The target is an S24 family peptidase from Streptococcus salivarius.

Target sequence: MPVHDIAFKVVGDSLEPSFFDDEVMFVMKDSVLRTGDICIVRLKCQYHVMKVSQNKDNGDILLNSLNSSKVPNTLSEKDDFTIFGKVVFM

Starting nanobody, numbered sequentially along the chain: EVQLQASGGGFVQPGGSLRLSCAASGYTLSTYVVGWFRQAPGKEREFVSAISGGGSGRTYYADSVKGRFTISRDNSKNTVYLQMNSLRAEDTATYYCAPGAEDASGAVLLVADYWGQGTQVTVSS

A model of the two together, with the target as the first chain:
Amino acid sequence: MPVHDIAFKVVGDSLEPSFFDDEVMFVMKDSVLRTGDICIVRLKCQYHVMKVSQNKDNGDILLNSLNSSKVPNTLSEKDDFTIFGKVVFM
Amino acid sequence: EVQLQASGGGFVQPGGSLRLSCAASGYTLSTYVVGWFRQAPGKEREFVSAISGGGSGRTYYADSVKGRFTISRDNSKNTVYLQMNSLRAEDTATYYCAPGAEDASGAVLLVADYWGQGTQVTVSS
Repeated sequence: MPVHDIAFKVVGDSLEPSFFDDEVMFVMKDSVLRTGDICIVRLKCQYHVMKVSQNKDNGDILLNSLNSSKVPNTLSEKDDFTIFGKVVFM
Repeated sequence: EVQLQASGGGFVQPGGSLRLSCAASGYTLSTYVVGWFRQAPGKEREFVSAISGGGSGRTYYADSVKGRFTISRDNSKNTVYLQMNSLRAEDTATYYCAPGAEDASGAVLLVADYWGQGTQVTVSS
């Protein structure tokens, strides 16, 4: 079990293959985010599991959905969200 | 952080029923996911049931409790209930309610290391 601030149990299969049902997701708050990291953000009272990337054209940080779900697929710095934490694997 | 309080536990015979309550102070539960875990002595904490926030009210159940337990929400009382019917000895545990979140993809994330108060349910003849 890695060092973490909070743990979440995943219920359901909507995050497969990245996270399976009944899997525990470990999260560290106040972590530096880097390209390729998985994070949890809060937007409009909902959490979103997102992957960190960078727009090659302008250098902006982008967050992309792990799933090709309907909303939202991509977030940028202009969207009104807060970073809840970084998912940690160890 | 959100504080949830579980109540309604007790002693009951096999086949009996109990209704557990999960209430919050200082915020409205109608927009939050609420879930139940249970833990028997010497065992791992296990997921029992969850109900999503918002208007949909989608419900989730562990296989071990499907058909016997029903989770519901009463927004007028800002309370989530777990109706437990056809209780069995293996349902004996401390029951905890925990807050959670609904991801846009439909995933439910329940706080798994919550250390709030639980309510004891004991099923014994």

All structures here are predicted, and every statement about binding is computed from them rather than measured.

## Variant 1: L109K and D113E

Together, the CDR3 mutations L109K and D113E are predicted to diminish binding greatly. In the starting design, L109 packs against target F8 and V10, while D113 lies against target I6 and A7 and hydrogen-bonds to the A7 backbone. The variant cannot be placed reliably on the target. A charge among nonpolar side chains is a plausible cause, although either mutation could be responsible. The starting design remains the template, the best design so far and the basis of the next variant.

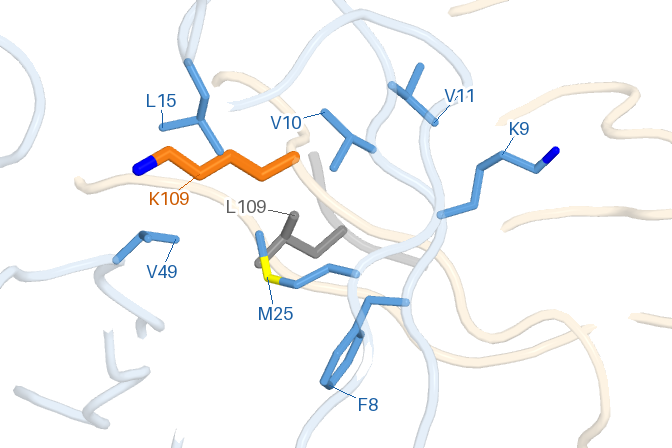
L109K laid onto the earlier design's pose, with the old side chain gray, the new one orange and target residues, including F8, V10 and M25, blue. In every panel, a dashed line is a polar contact in that particular model; some don't hold up in repeat predictions, and the text doesn't count them.

## Variant 2: D103L and L109D

With D103L and L109D, predicted affinity is far lower. In the template, CDR3 residue D103 touches target H48 and hydrogen-bonds to the backbone of V49. A leucine side chain cannot form that bond, and aspartate at 109 would bring a charge to a hydrophobic surface. No dependable complex emerges to distinguish these explanations, and neither mutation is kept.

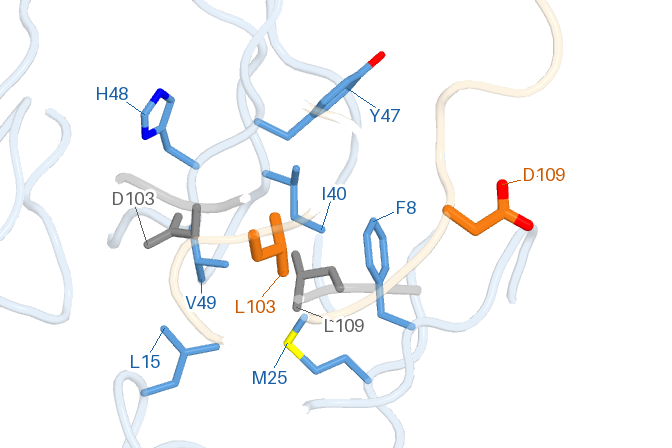
D103L and L109D with target F8, M25, H48 and V49.

## Variant 3: A104E and D113I

Predicted binding is essentially unchanged by A104E and D113I. Binder position 104 only grazes the target before and after. I113 forms a backbone hydrogen bond with target A7 and packs against A7, F8, K9 and V24. The pose shifts, and the backbone bond to target V11 passes from binder V108 to L109. New contacts may simply offset lost ones, and the template stays as it is.

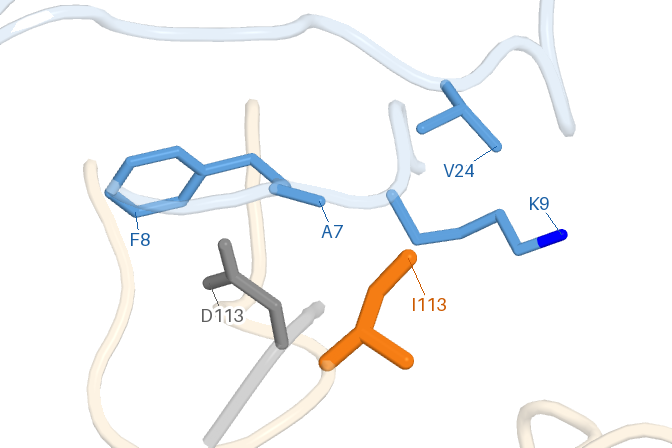
D113I beside target A7, F8, K9 and V24, with the old binder laid onto the new pose.

## Variant 4: G53S and A112V

Pairing G53S in CDR2 with A112V in CDR3 gives a predicted gain. Position 53 has no persistent target contact in either form. V112 keeps alanine's backbone bond to target A7 and its packing against A7 and F8, and also reaches K9. This fuller packing is the likelier explanation, though the mutations are not tested separately. Both enter the template.

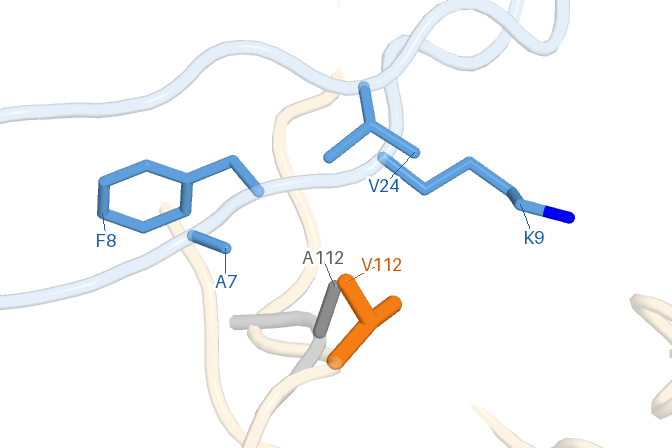
A112V with target A7, F8, K9 and V24.

## Variant 5: A101I

A101I, in CDR3, is expected to enhance affinity. Alanine meets only target Y47, whereas isoleucine contacts both Y47 and F8. The larger aliphatic side chain probably helps by covering more of these aromatic rings, and it is carried forward.

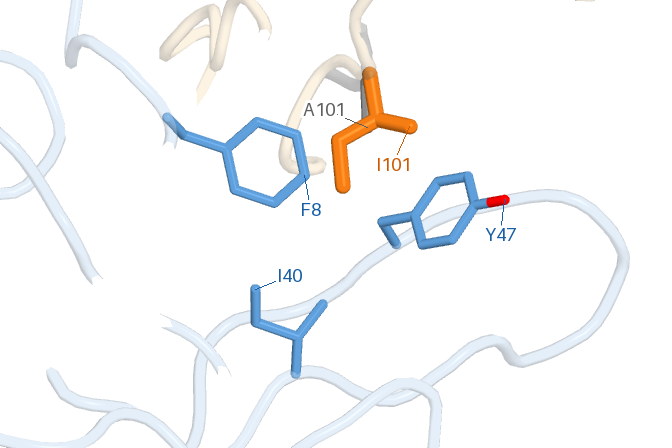
A101I near target F8, I40 and Y47.

## Variant 6: I101A and D113V

I101A with D113V produces a large predicted loss. In the template, I101 contacts target F8 and Y47, and D113 hydrogen-bonds to target H4 and the A7 backbone. The variant has no reliable pose and is discarded. Because it differs from variant 4 only by D113V, the valine is implicated, perhaps through the loss of aspartate's hydrogen bonds. Isoleucine is tolerated here in variant 3, but in a shifted pose.

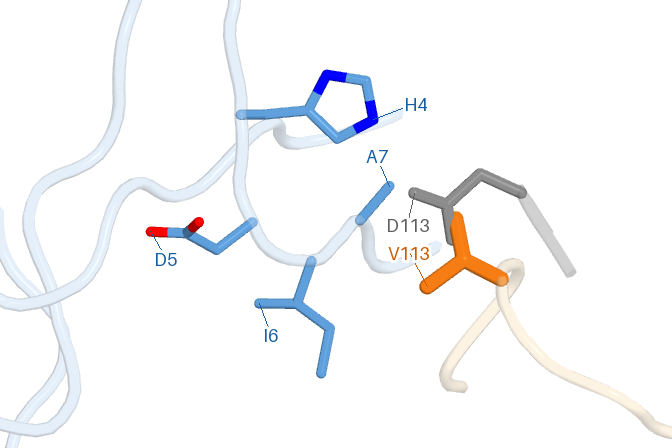
D113V alongside target H4, D5, I6 and A7.

## Variant 7: E102F and D113L

Predicted binding is sharply reduced by E102F and D113L. CDR3 residue E102 only brushes target Y47, whereas D113 makes side-chain hydrogen bonds that leucine cannot reproduce. Suspicion therefore falls on D113L, but the complex is too uncertain to exclude a role for E102F. The template is retained.

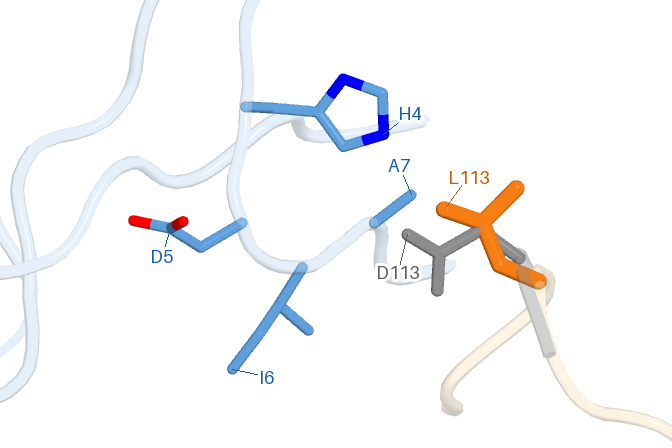
D113L alongside target H4, D5, I6 and A7.

## Variant 8: G106M and L109A

The CDR3 pair G106M and L109A is expected to reduce affinity substantially. Position 106 scarcely meets target S14 as either residue. L109 contacts target F8, V10 and M25, of which alanine reaches only F8, and binder S105 also loses its backbone bond to S14. An underfilled hydrophobic site is a reasonable inference, although L109A is not isolated. Both mutations are dropped.

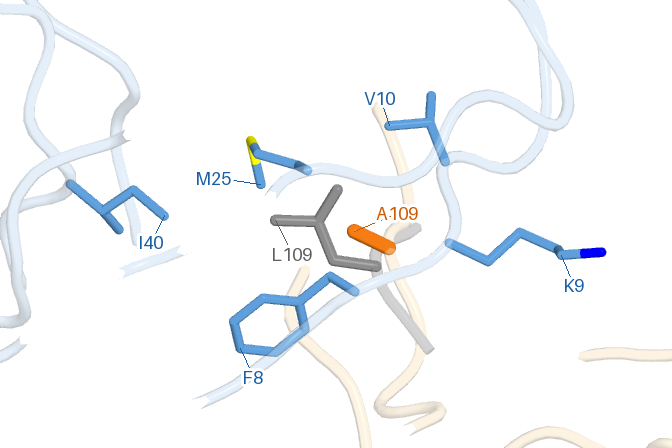
L109A with target F8, V10, M25 and I40.

## Variant 9: L109Y

Predicted affinity is lower with L109Y. Tyrosine keeps leucine's partners and adds target L15 and V49, but binder D103 loses its hydrogen bond and packing with V49, and binder A104 leaves target H48. The bulky ring may gain its contacts at the expense of the surrounding loop. Leucine stays in the template.

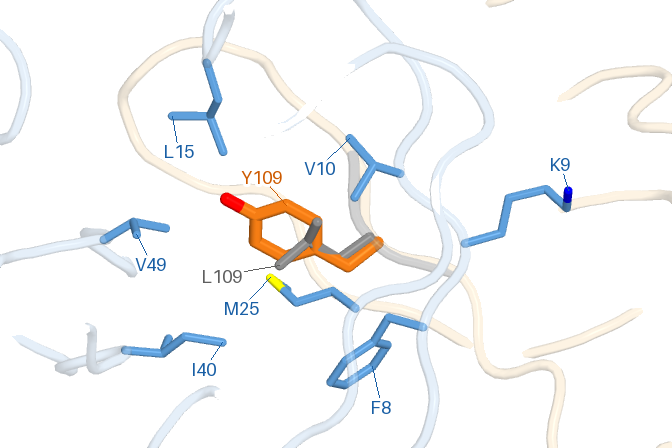
L109Y among target F8, V10, L15, M25 and V49.

## Variant 10: V112I

V112I leaves predicted binding about the same. Isoleucine preserves the backbone bond to target A7 and the packing against A7, F8 and K9, while extending to V24. The extra contact brings no evident benefit, suggesting that valine is already large enough, and V112 is kept.

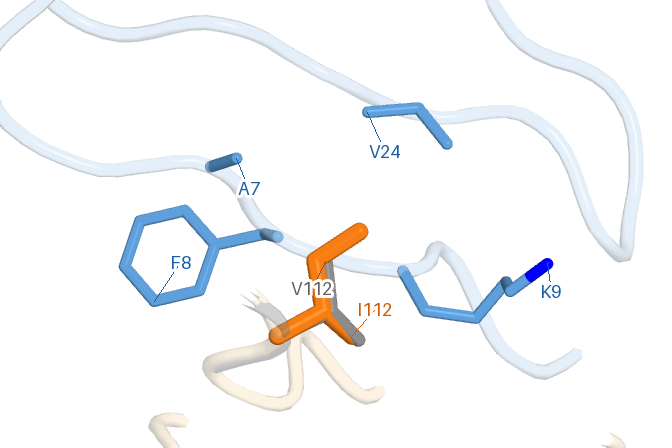
V112I with target A7, F8, K9 and V24.

## Variant 11: L110S

The single CDR3 mutation L110S is predicted to diminish binding severely. Serine maintains the backbone hydrogen bond with target K9 but gives up leucine's packing against target V11. Backbone pairing alone thus appears insufficient here, and a small polar side chain probably leaves V11 poorly covered. The mutation is not adopted.

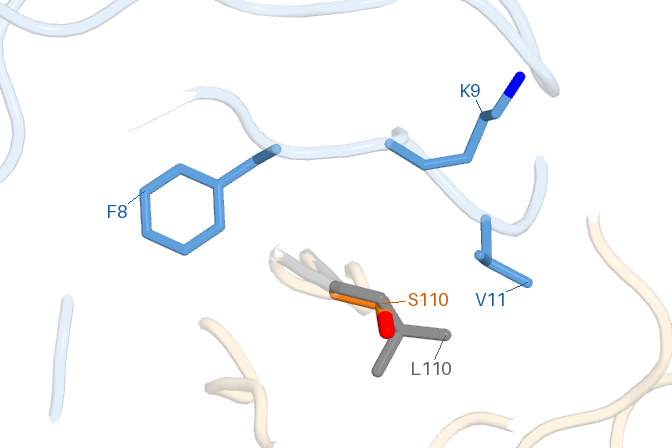
L110S next to target F8, K9 and V11.

## Variant 12: D103V and V108L

D103V and V108L, both in CDR3, are together predicted to boost binding. Position 103 gives up its hydrogen bond to the target V49 backbone but now packs against L15 as well as V49, nonpolar neighbours that suit valine. L108 keeps the backbone bond with target V11 while losing valine's packing there. Binder S105 and A107 gain hydrogen bonds to target S14, so the benefit may come from a better-seated loop. Neither mutation can be credited alone, and both join the template.

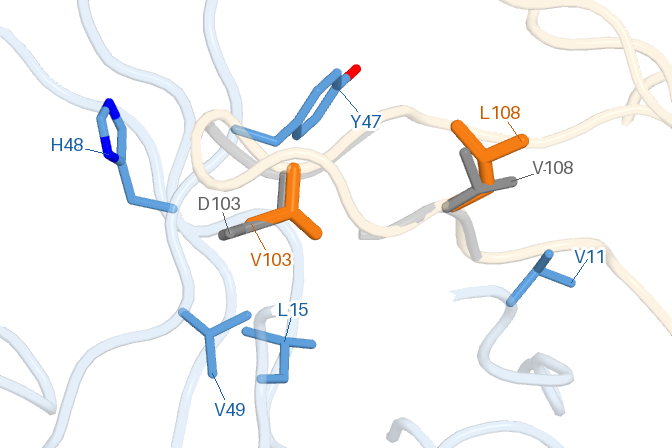
D103V and V108L with target V11, L15, H48 and V49.

## Variant 13: V33A and V103D

Combining V33A in CDR1 with the reversion V103D makes little difference to predicted affinity. Position 33 has no lasting target contact before or after. The restored aspartate regains its bond to the target V49 backbone and still touches L15. Unless V33A masks a difference, position 103 accepts either residue, which hints that V108L contributes to the preceding gain. The template is unaltered.

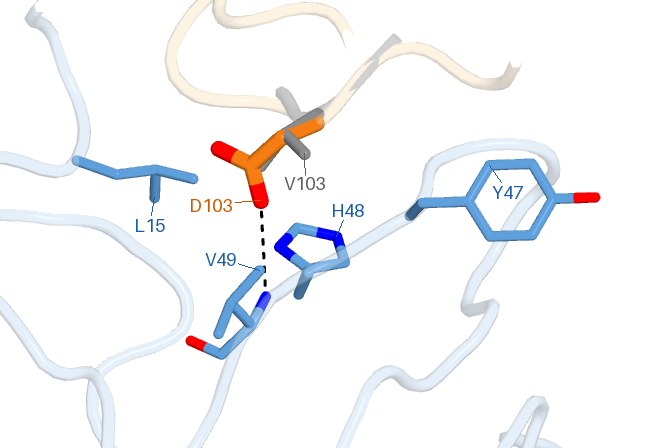
V103D near target L15, Y47, H48 and V49.

## Variant 14: E102W

A predicted loss follows from E102W. Glutamate lightly touches target Y47, and tryptophan only skims Q46 and Y47, while binder V103 loses contact with target L15. The large ring seems to find little surface to bury and may disturb its neighbour. E102 is retained.

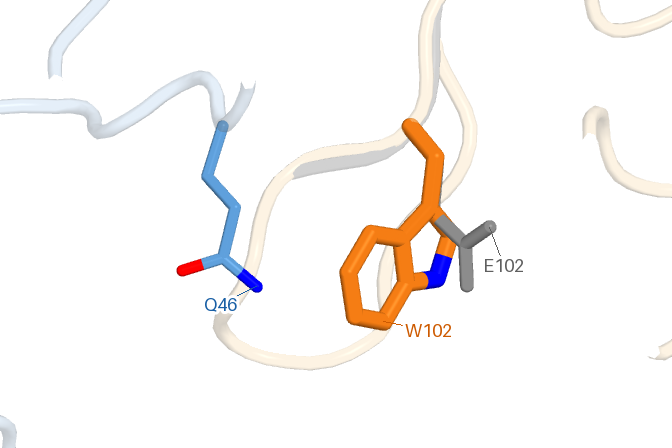
E102W beside target Q46.

## Variant 15: L109Y

On the template that now carries V103 and L108, L109Y makes predicted affinity much lower. Tyrosine adds target L15, I40 and V49 to leucine's contacts, while binder V103 loses L15 and V49 and meets Y47 instead. As in variant 9, the ring appears to compete with position 103 for the same surface, and it is again discarded.

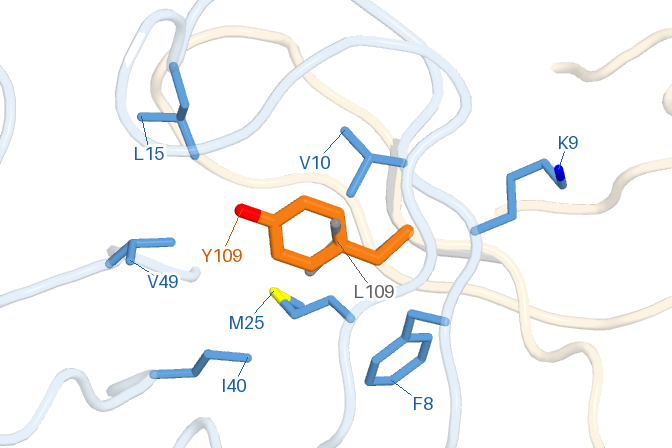
L109Y among target F8, L15, M25, I40 and V49.

## Variant 16: S105T and L110Y

With S105T and L110Y, predicted binding is greatly reduced. T105 keeps a side-chain hydrogen bond to target S14 but loses the one from its own backbone. Y110 preserves leucine's contacts with target K9 and V11, yet binder F37, V112 and D113 lose packing against target K9, F8 and I6, respectively. This suggests a general loosening that cannot be assigned to either mutation, and neither is kept.

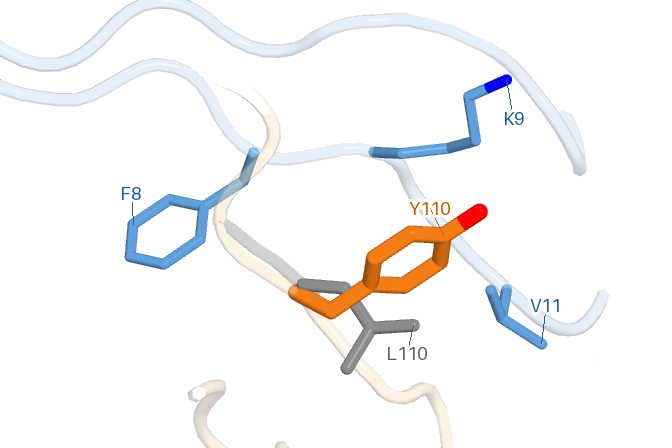
L110Y next to target F8, K9 and V11.

## What the target favors

The best design overall is variant 12, which carries G53S, A101I, D103V, V108L and A112V and has a much higher predicted affinity than the starting nanobody.

Final sequence: EVQLQASGGGFVQPGGSLRLSCAASGYTLSTYVVGWFRQAPGKEREFVSAISSGGSGRTYYADSVKGRFTISRDNSKNTVYLQMNSLRAEDTATYYCAPGIEVASGALLLVVDYWGQGTQVTVSS

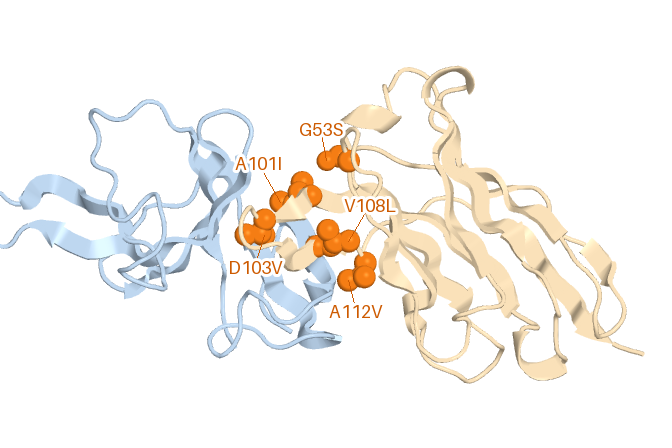
The final complex, with the target pale blue, the binder pale orange and side chains that differ from the start as orange spheres.

The predictions favor a CDR3 that runs along a target strand, with binder positions 108, 110 and 112 forming backbone hydrogen bonds to target V11, K9 and A7. Framework residues F37 and F47 support this pairing by packing against target K9 and V11. Medium-sized aliphatic side chains fare best at the core: isoleucine at 101 against target F8 and Y47, leucine at 109 against F8, V10 and M25, and leucine at 110 over V11. Valine and isoleucine serve equally at 112, and with leucine at 108, position 103 appears to accept valine or aspartate.

Around this core, the predictions favor keeping the hydrogen bonds from binder S105 and A107 to target S14, and from D113 to target H4 and A7, although this evidence comes from paired mutations. They disfavor tyrosine at 109, serine at 110 and tryptophan at 102. Variants with alanine or a charge at 109, tyrosine at 110, or valine or leucine at 113 also fare poorly. Added bulk does not by itself raise predicted affinity, and is best avoided where it displaces neighbouring contacts in the loop.